# Binding a mixed polar and hydrophobic surface on SixA

On the phosphohistidine phosphatase SixA from Sedimenticola, the site of interest mixes greasy leucine, isoleucine and methionine side chains with charged and polar neighbours. A binder must cover the former without stripping the latter of their hydrogen-bond partners. Ours is a nanobody, numbered sequentially along its chain. All structures and binding effects here come from structure prediction, not laboratory measurement.

Target: MKIIFIRHAIAEDRTTFAKSGKSDALRPLSEKGIKRMEQSRQGLQRVEPVADYIISSELMRAIQTADLISEVYPEAERKAISQLNPGSNPAKLNKRLAELPPDSTILLIGHEPDLSELISWYTNGSHFNFLQLKRGAACLLEFKGSPEPASAEMIWLLPPRQLRSLGQKK

Starting nanobody: QVQLQESGGGLVQAGGSLRLSCAASGSVSSIVLMGWYRQAPGKQRELVAVILVSLIDYADSVKGRFTISRDNAKNTVYLQMDSLRPEDTAVYYCNAGLFGLSTIDYWGQGTQVTVSS

Here is the predicted structure of the unmutated complex.
């Protein structure tokens, strides 16, 4: 199984959005975040041409990021799940992922620090974070079968600038 | 387009209960967000409760007293309001939003809730 961990794109400013009186869960992507993700998704498709599932948290900024990415993977199944929401239990997420075919390629769109904690847990079984994903960054972990803690190999980590640069090349 | 119809408002004594309903009609298959806002006279509209996919959030002032729920078969969202206070007096608006990058929300006409001491 291949799992690509993606931090949601740049959202509107939290303090400015709070003035609307709407829940922070509704805080959308900024115009800058949309434009940068449109460039990054092209680079992502070039390094991983096929995706079987695109799964996001239920927060608006993650939903919108996943929707943008889905446009370049029209055959991928699109879902939003609570197990990717901030503060979710890694074991519950793993149970959901283990139900998918073991040869699947899965894109997960979520939040920091949760994604970095998942990467640590999947690579070495630790909850100690050894990296931090920038908004729009992606990290590929590979498993020999269904995902288990301390069983993944990290294949690559691409910051958002490098993803955008890859999307612009012919 | 989406049309929203609120019902269940009225006059109630402090400590009482009301249940608001909001039925969605039209192009409802894309609705991922439903919720309730309220506006008291001379105040700005404020969040009361929201369901985004399965995520539920409440304003601090109503936690433990109000419960939001949804019936997907009827495309209807409910707000159960218990232990009502005079400060809860407001027009309550149903809100709905769709998947995608649209910033356009749909709003109901509002239903008046009045809590007497």
């Amino acid at each position: 199984m291949k799992i690509i961990f993606i931090r949601h794109a740049i959202a509107e400013d939290r303090t400015t959005f709070a003035k609307s009186g709407k829940s922070d869960a509704l805080r959308p992507l900024s115009e800058k975040g949309i434009k940068r993700m449109e460039q990054s998704r092209q680079g992502l498709q070039r390094v991983e041409p096929v995706a079987d599932y695109i799964i996001s948290s239920e927060l608006m900024r993650a939903i919108q990021t996943a929707d943008l990415i889905s446009e370049v993977y029209p055959e991928a199944e699109r879902k939003a799940i609570s197990q990717l929401n901030p503060g979710s239990n890694p074991a519950k997420l793993n149970k959901r992922l283990a139900e998918l075919p073991p040869d699947s390629t899965i894109l997960l769109i979520g939040h920091e620090p949760d994604l970095s904690e998942l990467i640590s847990w999947y690579t070495n079984g630790s909850h100690f974070n050894f990296l931090q994903l920038k908004r729009g960054a992606a990290c590929l972990l590979e498993f020999k079968g269904s995902p288990e803690p301390a069983s993944a190999e990290m294949i690559w980590l691409l910051p958002p600038r490098q993803l955008r640069s890859l999307g612009q090349k012919k | 387009q989406v049309q929203l119809q609120e019902s269940g408002g009225g006059l109630v004594q402090a400590g009482g209960s009301l249940r608001l309903s909001c039925a969605a009609s039209g192009s409802v298959s894309s609705i991922v967000l439903m919720g309730w806002y309220r506006q008291a006279p001379g105040k700005q509209r404020e969040l009361v409760a929201v369901i985004l996919v399965s995520l539920i959030d409440y304003a601090d002032s109503v936690k433990g007293r109000f419960t939001i729920s949804r019936d997907n078969a009827k495309n209807t969202v409910y707000l159960q309001m218990d232990s009502l206070r005079p400060e809860d007096t407001a027009v309550y608006y149903c809100n709905a939003g769709l998947f995608g990058l649209s910033t356009i929300d749909y709003w109901g006409q509002g239903t008046q809730v009045t809590v007497s001491s």

Initially, the binder's CDR2 loop gathers around target Glu58, while CDR3 reaches the helix bearing target Ile63, Gln64 and Leu68. Each step makes paired swaps in the working design, the best so far.

## The Glu58 loop and the Gln64 helix

Step 1. With V53A and L101I, predicted affinity falls sharply. Binder Val53 originally rests against target Glu58, and binder Leu101 against target Gln64 and Leu68. Alanine offers less surface and isoleucine branches closer to the backbone, so either might loosen the fit, but the variant cannot be placed reliably.

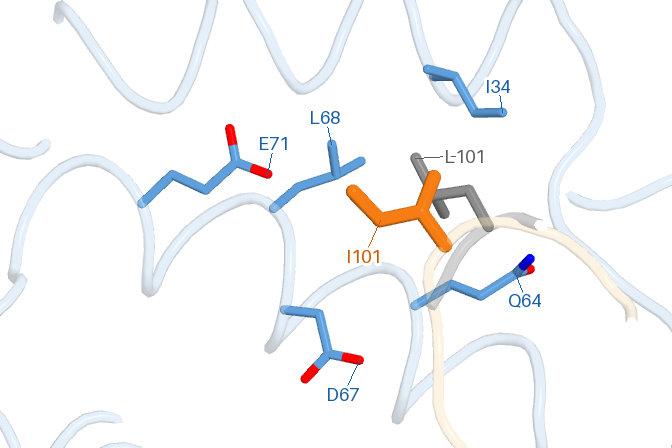
L101I near target Gln64 and Leu68, with the old side chain gray, the new one orange and target residues blue. The close-ups each come from a single predicted structure, whose polar contacts are dashed; the description keeps to bonds found in a majority of the models.

Step 2. Swapped into the working design, L55Q and L101T severely impair predicted binding. The binder leucines that cover target Glu58, Gln64 and Leu68 both turn polar, plausibly weakening hydrophobic contact. No trustworthy pose emerges.

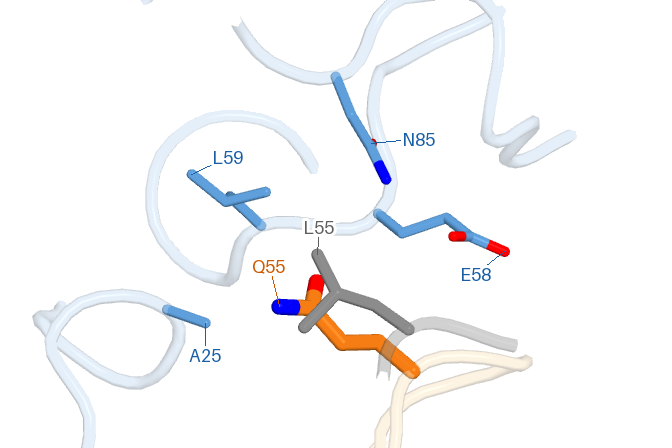
L55Q beside target Ala25, Glu58 and Leu59.

Step 3. Introduce V53I and L55G, and you get a steep decline in modelled binding. Both original side chains lean on target Glu58. One grows and the other vanishes, perhaps leaving CDR2 ill-fitting and floppy, though the new arrangement is uncertain.

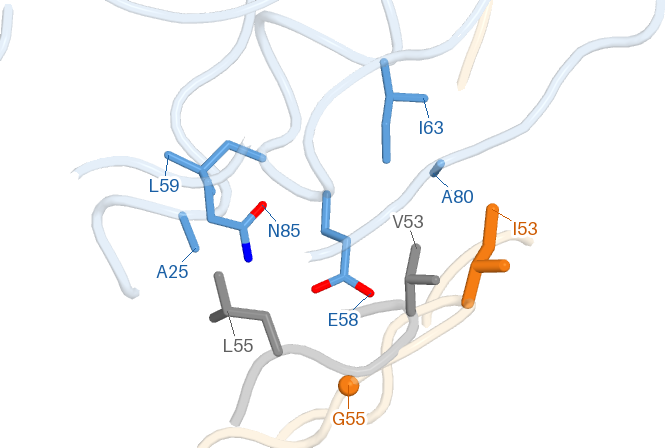
V53I and L55G around target Glu58 and Leu59.

Step 4. The V53Y, L101F variant is predicted to perform worse than the working design. Rings replace the aliphatic groups touching target Glu58, Gln64 and Leu68. They may fit awkwardly, but there is no dependable pose to check.

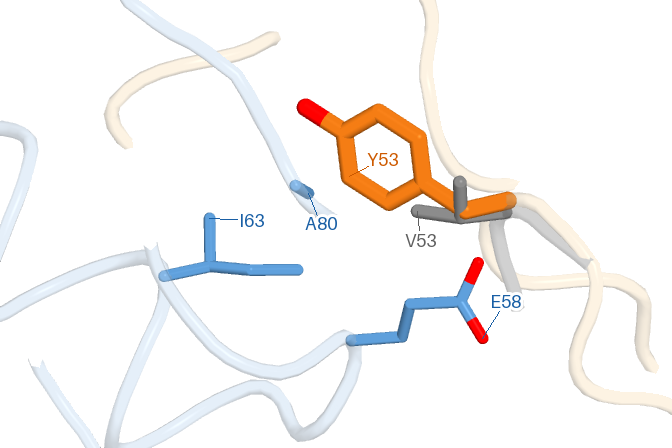
V53Y near target Glu58, Ile63 and Ala80.

Step 5. Evaluated together, L55T and L101I badly hurt predicted binding. Threonine has less reach than the leucine lying on target Glu58, and isoleucine reshapes the side chain facing target Leu68. Where either ends up is unresolved.

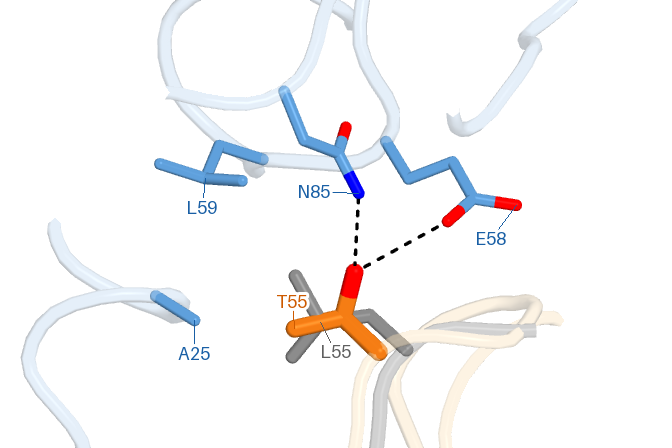
L55T beside target Glu58, Leu59 and Asn85.

Step 6. With L55T and L101F, computed affinity falls, though less steeply, and the pose is again uncertain. Only position 101 differs from step 5, so alongside Thr55, phenylalanine is tolerated better than isoleucine. Perhaps it better replaces leucine's reach toward target Leu68.

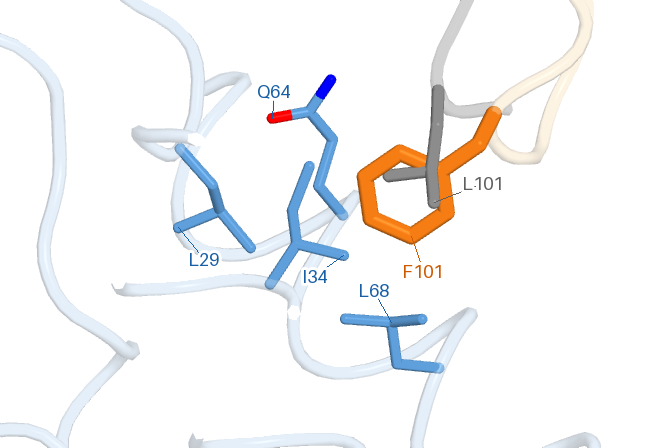
L101F among target Leu29, Ile34, Gln64 and Leu68.

## Around Leu26, Met60 and Ile63

Step 7. In the working design, V50R and D105E greatly impair modelled binding. Binder Val50 touches target Leu26, and binder Asp105 forms a salt bridge with target Lys22. Glutamate keeps the charge, whereas arginine brings bulk and charge to a greasy contact. That makes V50R the likelier culprit, although no reliable pose confirms it.

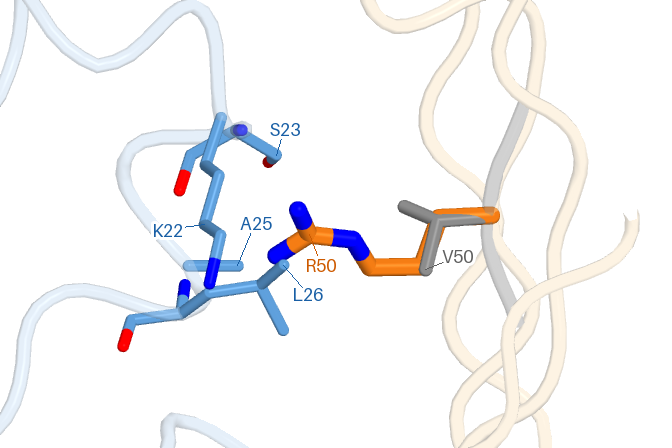
V50R near target Ser23 and Leu26, with the variant laid onto the earlier design's pose.

Step 8. Introduce S54H and F99M, and predicted binding drops heavily. Binder Ser54 hydrogen-bonds to target Glu58 through both backbone and side chain, a compact geometry that histidine may not reproduce. Methionine also removes the ring lying on target Ile63. The resulting complex is too uncertain to interpret.

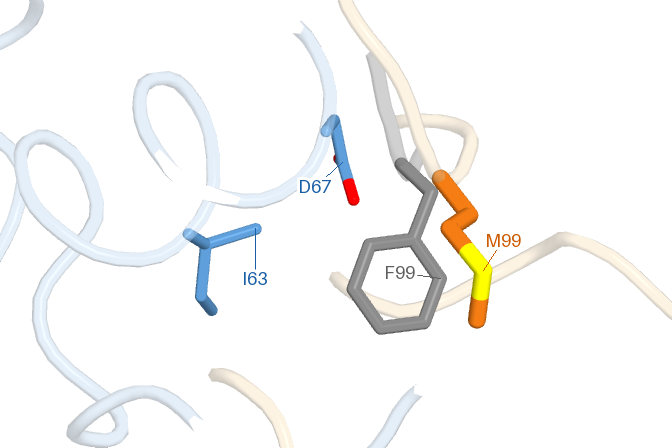
F99M near target Ile63 and Asp67.

Step 9. The L52M, F99T variant performs far worse than the working design in the prediction, with no settled pose. Binder Leu52 nestles among target Ala25, Glu58, Leu59 and Met60. Flexible methionine may fill that space less snugly, while threonine offers target Ile63 much less surface than phenylalanine.

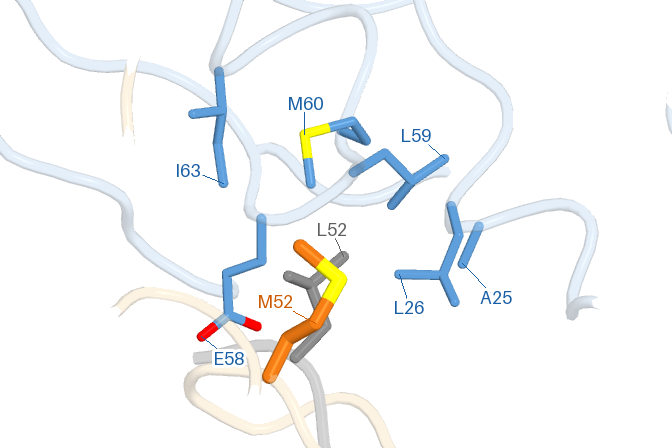
L52M among target Ala25, Glu58, Leu59 and Met60.

Step 10. Evaluated together, L52I and F99Y help predicted binding. Binder Ile52 keeps target Ala25 and picks up Leu26, giving up Glu58, Leu59 and Met60. Binder Tyr99 leaves target Ile63 and just grazes Arg78, while the backbone of binder Leu55 gains a hydrogen bond to target Glu58. That bond may explain the benefit, though neither swap is isolated. Both enter the working design.

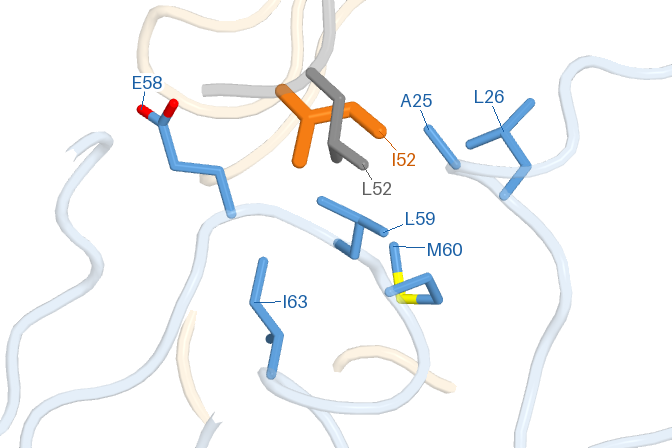
L52I among target Ala25, Leu26, Glu58 and Met60.

## The CDR2 edge and the Leu68 patch

Step 11. With V53G and L55I, predicted affinity falls a long way. Binder Gly53 only brushes target Glu58. Binder Ile55 retains leucine's contacts with target Ala25, Glu58 and Leu59 but loses the backbone hydrogen bond, and binder Val50 parts from target Leu26. Loop shape seems to matter as much as hydrophobicity.

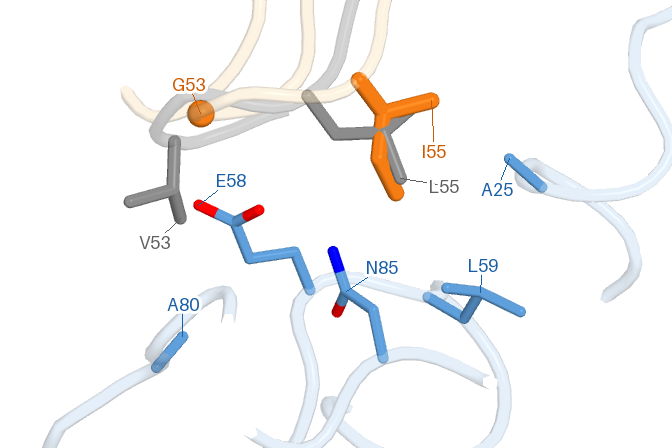
L55I and V53G around target Ala25, Glu58 and Leu59.

Step 12. Swapped into the working design, T103W and D105E boost modelled binding. Binder Thr103 has no lasting contact, whereas tryptophan spreads over target Ile34, Gln64 and Leu68, a largely nonpolar patch suited to a broad ring. Position 105 now holds no steady contact as either aspartate or glutamate, so tryptophan is the probable contributor. Both swaps are carried forward.

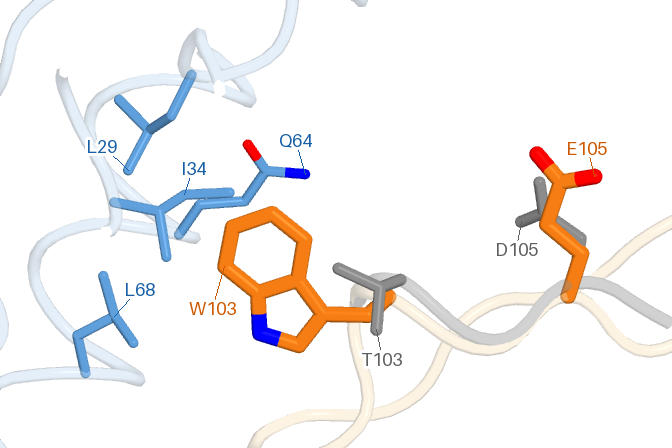
T103W and D105E, with target Ile34, Gln64 and Leu68 drawn.

Step 13. Introduce V32G and D57E, and you get a large decline in computed binding. In CDR1, glycine abandons the contact that binder Val32 makes with target Ile63. Binder Glu57 still hydrogen-bonds to target Ser23 but lacks aspartate's close fit against it. Although binder Trp103 gains target Met60, binder Leu47, Val50 and Leu55 lose target Lys22, Leu26 and Ala25 respectively, suggesting that this flank loosens.

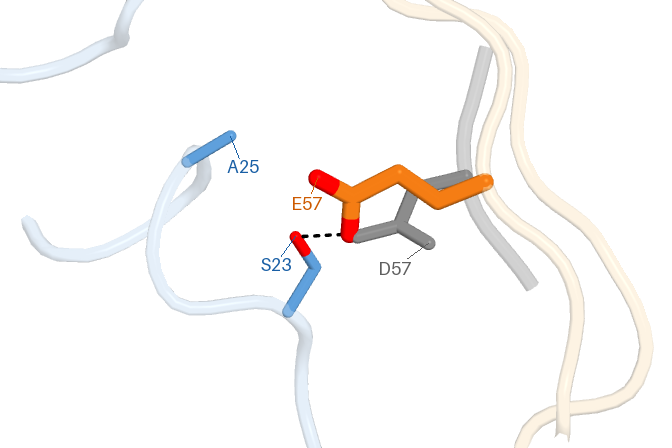
D57E beside target Ser23 and Ala25.

Step 14. The V32T, L101V variant is predicted to perform much worse than the working design. Binder Thr32, though valine-sized, also loses target Ile63, suggesting a need for nonpolar surface there. Binder Leu101 by now only skims target Asp67, while valine meets target Leu68 and Glu71, and binder Trp103 again reaches target Met60. These added contacts evidently do not compensate.

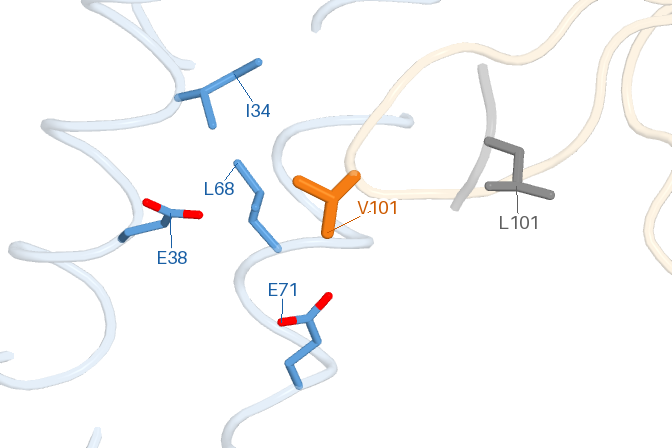
L101V near target Leu68 and Glu71, with the old binder laid onto the new pose.

## CDR3 along Met60 and Asp67

Step 15. Evaluated together, S30D and G97R greatly help predicted binding. Position 30 makes no stable contact before or after. Binder Gly97 has none either, but arginine lies against target Met60, presumably using its long hydrocarbon stem. The backbone of binder Ser102 gains a hydrogen bond to target Asp67, and binder Ile52 gains target Glu58, while Ile52 and Val50 both leave target Leu26. Arginine is the more plausible cause, though it is not tested alone. Both swaps join the working design.

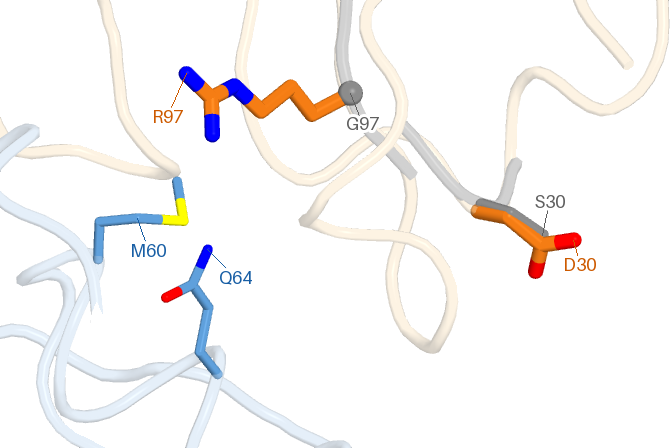
G97R and S30D, with target Met60 and Gln64 drawn.

Step 16. With L55V and S102G, expected affinity falls sharply. Valine shortens the side chain covering target Ala25 and Glu58. Glycine removes the hydroxyl that, together with the Ser102 backbone, holds target Asp67. Both loops may suffer, but the variant has no credible pose.

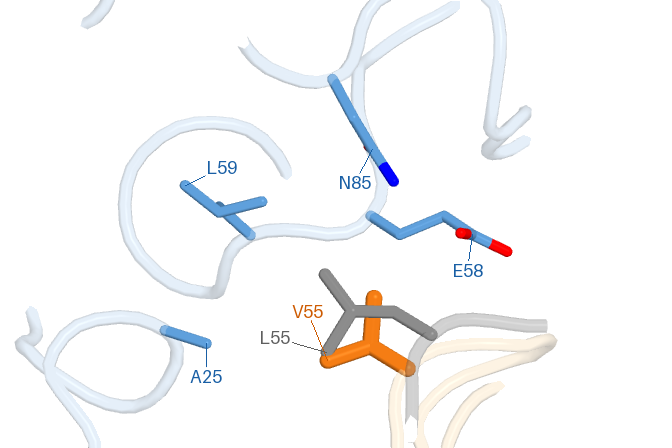
L55V beside target Ala25, Glu58 and Leu59.

## What this surface asks of a binder

The best design comes from step 15 and carries S30D, L52I, G97R, F99Y, T103W and D105E. It is predicted to bind far better than the start, with a confidently modelled interface.

Final nanobody: QVQLQESGGGLVQAGGSLRLSCAASGSVSDIVLMGWYRQAPGKQRELVAVIIVSLIDYADSVKGRFTISRDNAKNTVYLQMDSLRPEDTAVYYCNARLYGLSWIEYWGQGTQVTVSS

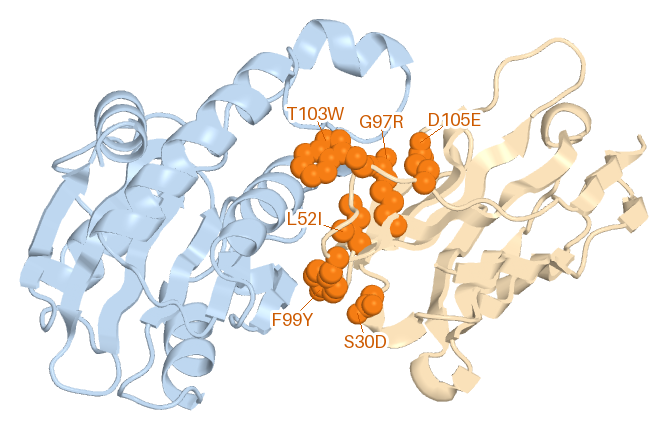
The final complex, with the target pale blue, the binder pale orange and the changed side chains as orange spheres.

The predictions favor hydrogen bonds to the target's acids, surrounded by well-fitted nonpolar contacts. In binder CDR2, Ser54 bonds to target Glu58, with aliphatic Ile52, Val53 and Leu55 around it, and short Asp57 bonds to target Ser23. Binder Leu47 covers target Lys22, Ser23 and Leu26, and binder Val32 supplies a nonpolar partner for target Ile63.

In binder CDR3, they favor a long side chain at 97 against target Met60 and a large aromatic at 103 over target Ile34, Gln64 and Leu68. Binder Ser102 and the Gly100 backbone bond to target Asp67. Binder Tyr99 ends up along the target strand from Arg78 to Ala80, hydrogen-bonding to the Ala80 backbone.

They argue against shrinking or adding polarity to binder Val32, replacing Val53, Leu55 or Leu101, giving up the ring at 99, putting a bulky charge at 50, or disturbing either hydrogen-bonding serine. Because every swap comes with a partner, these are warnings about combinations, and each residue's share remains an inference.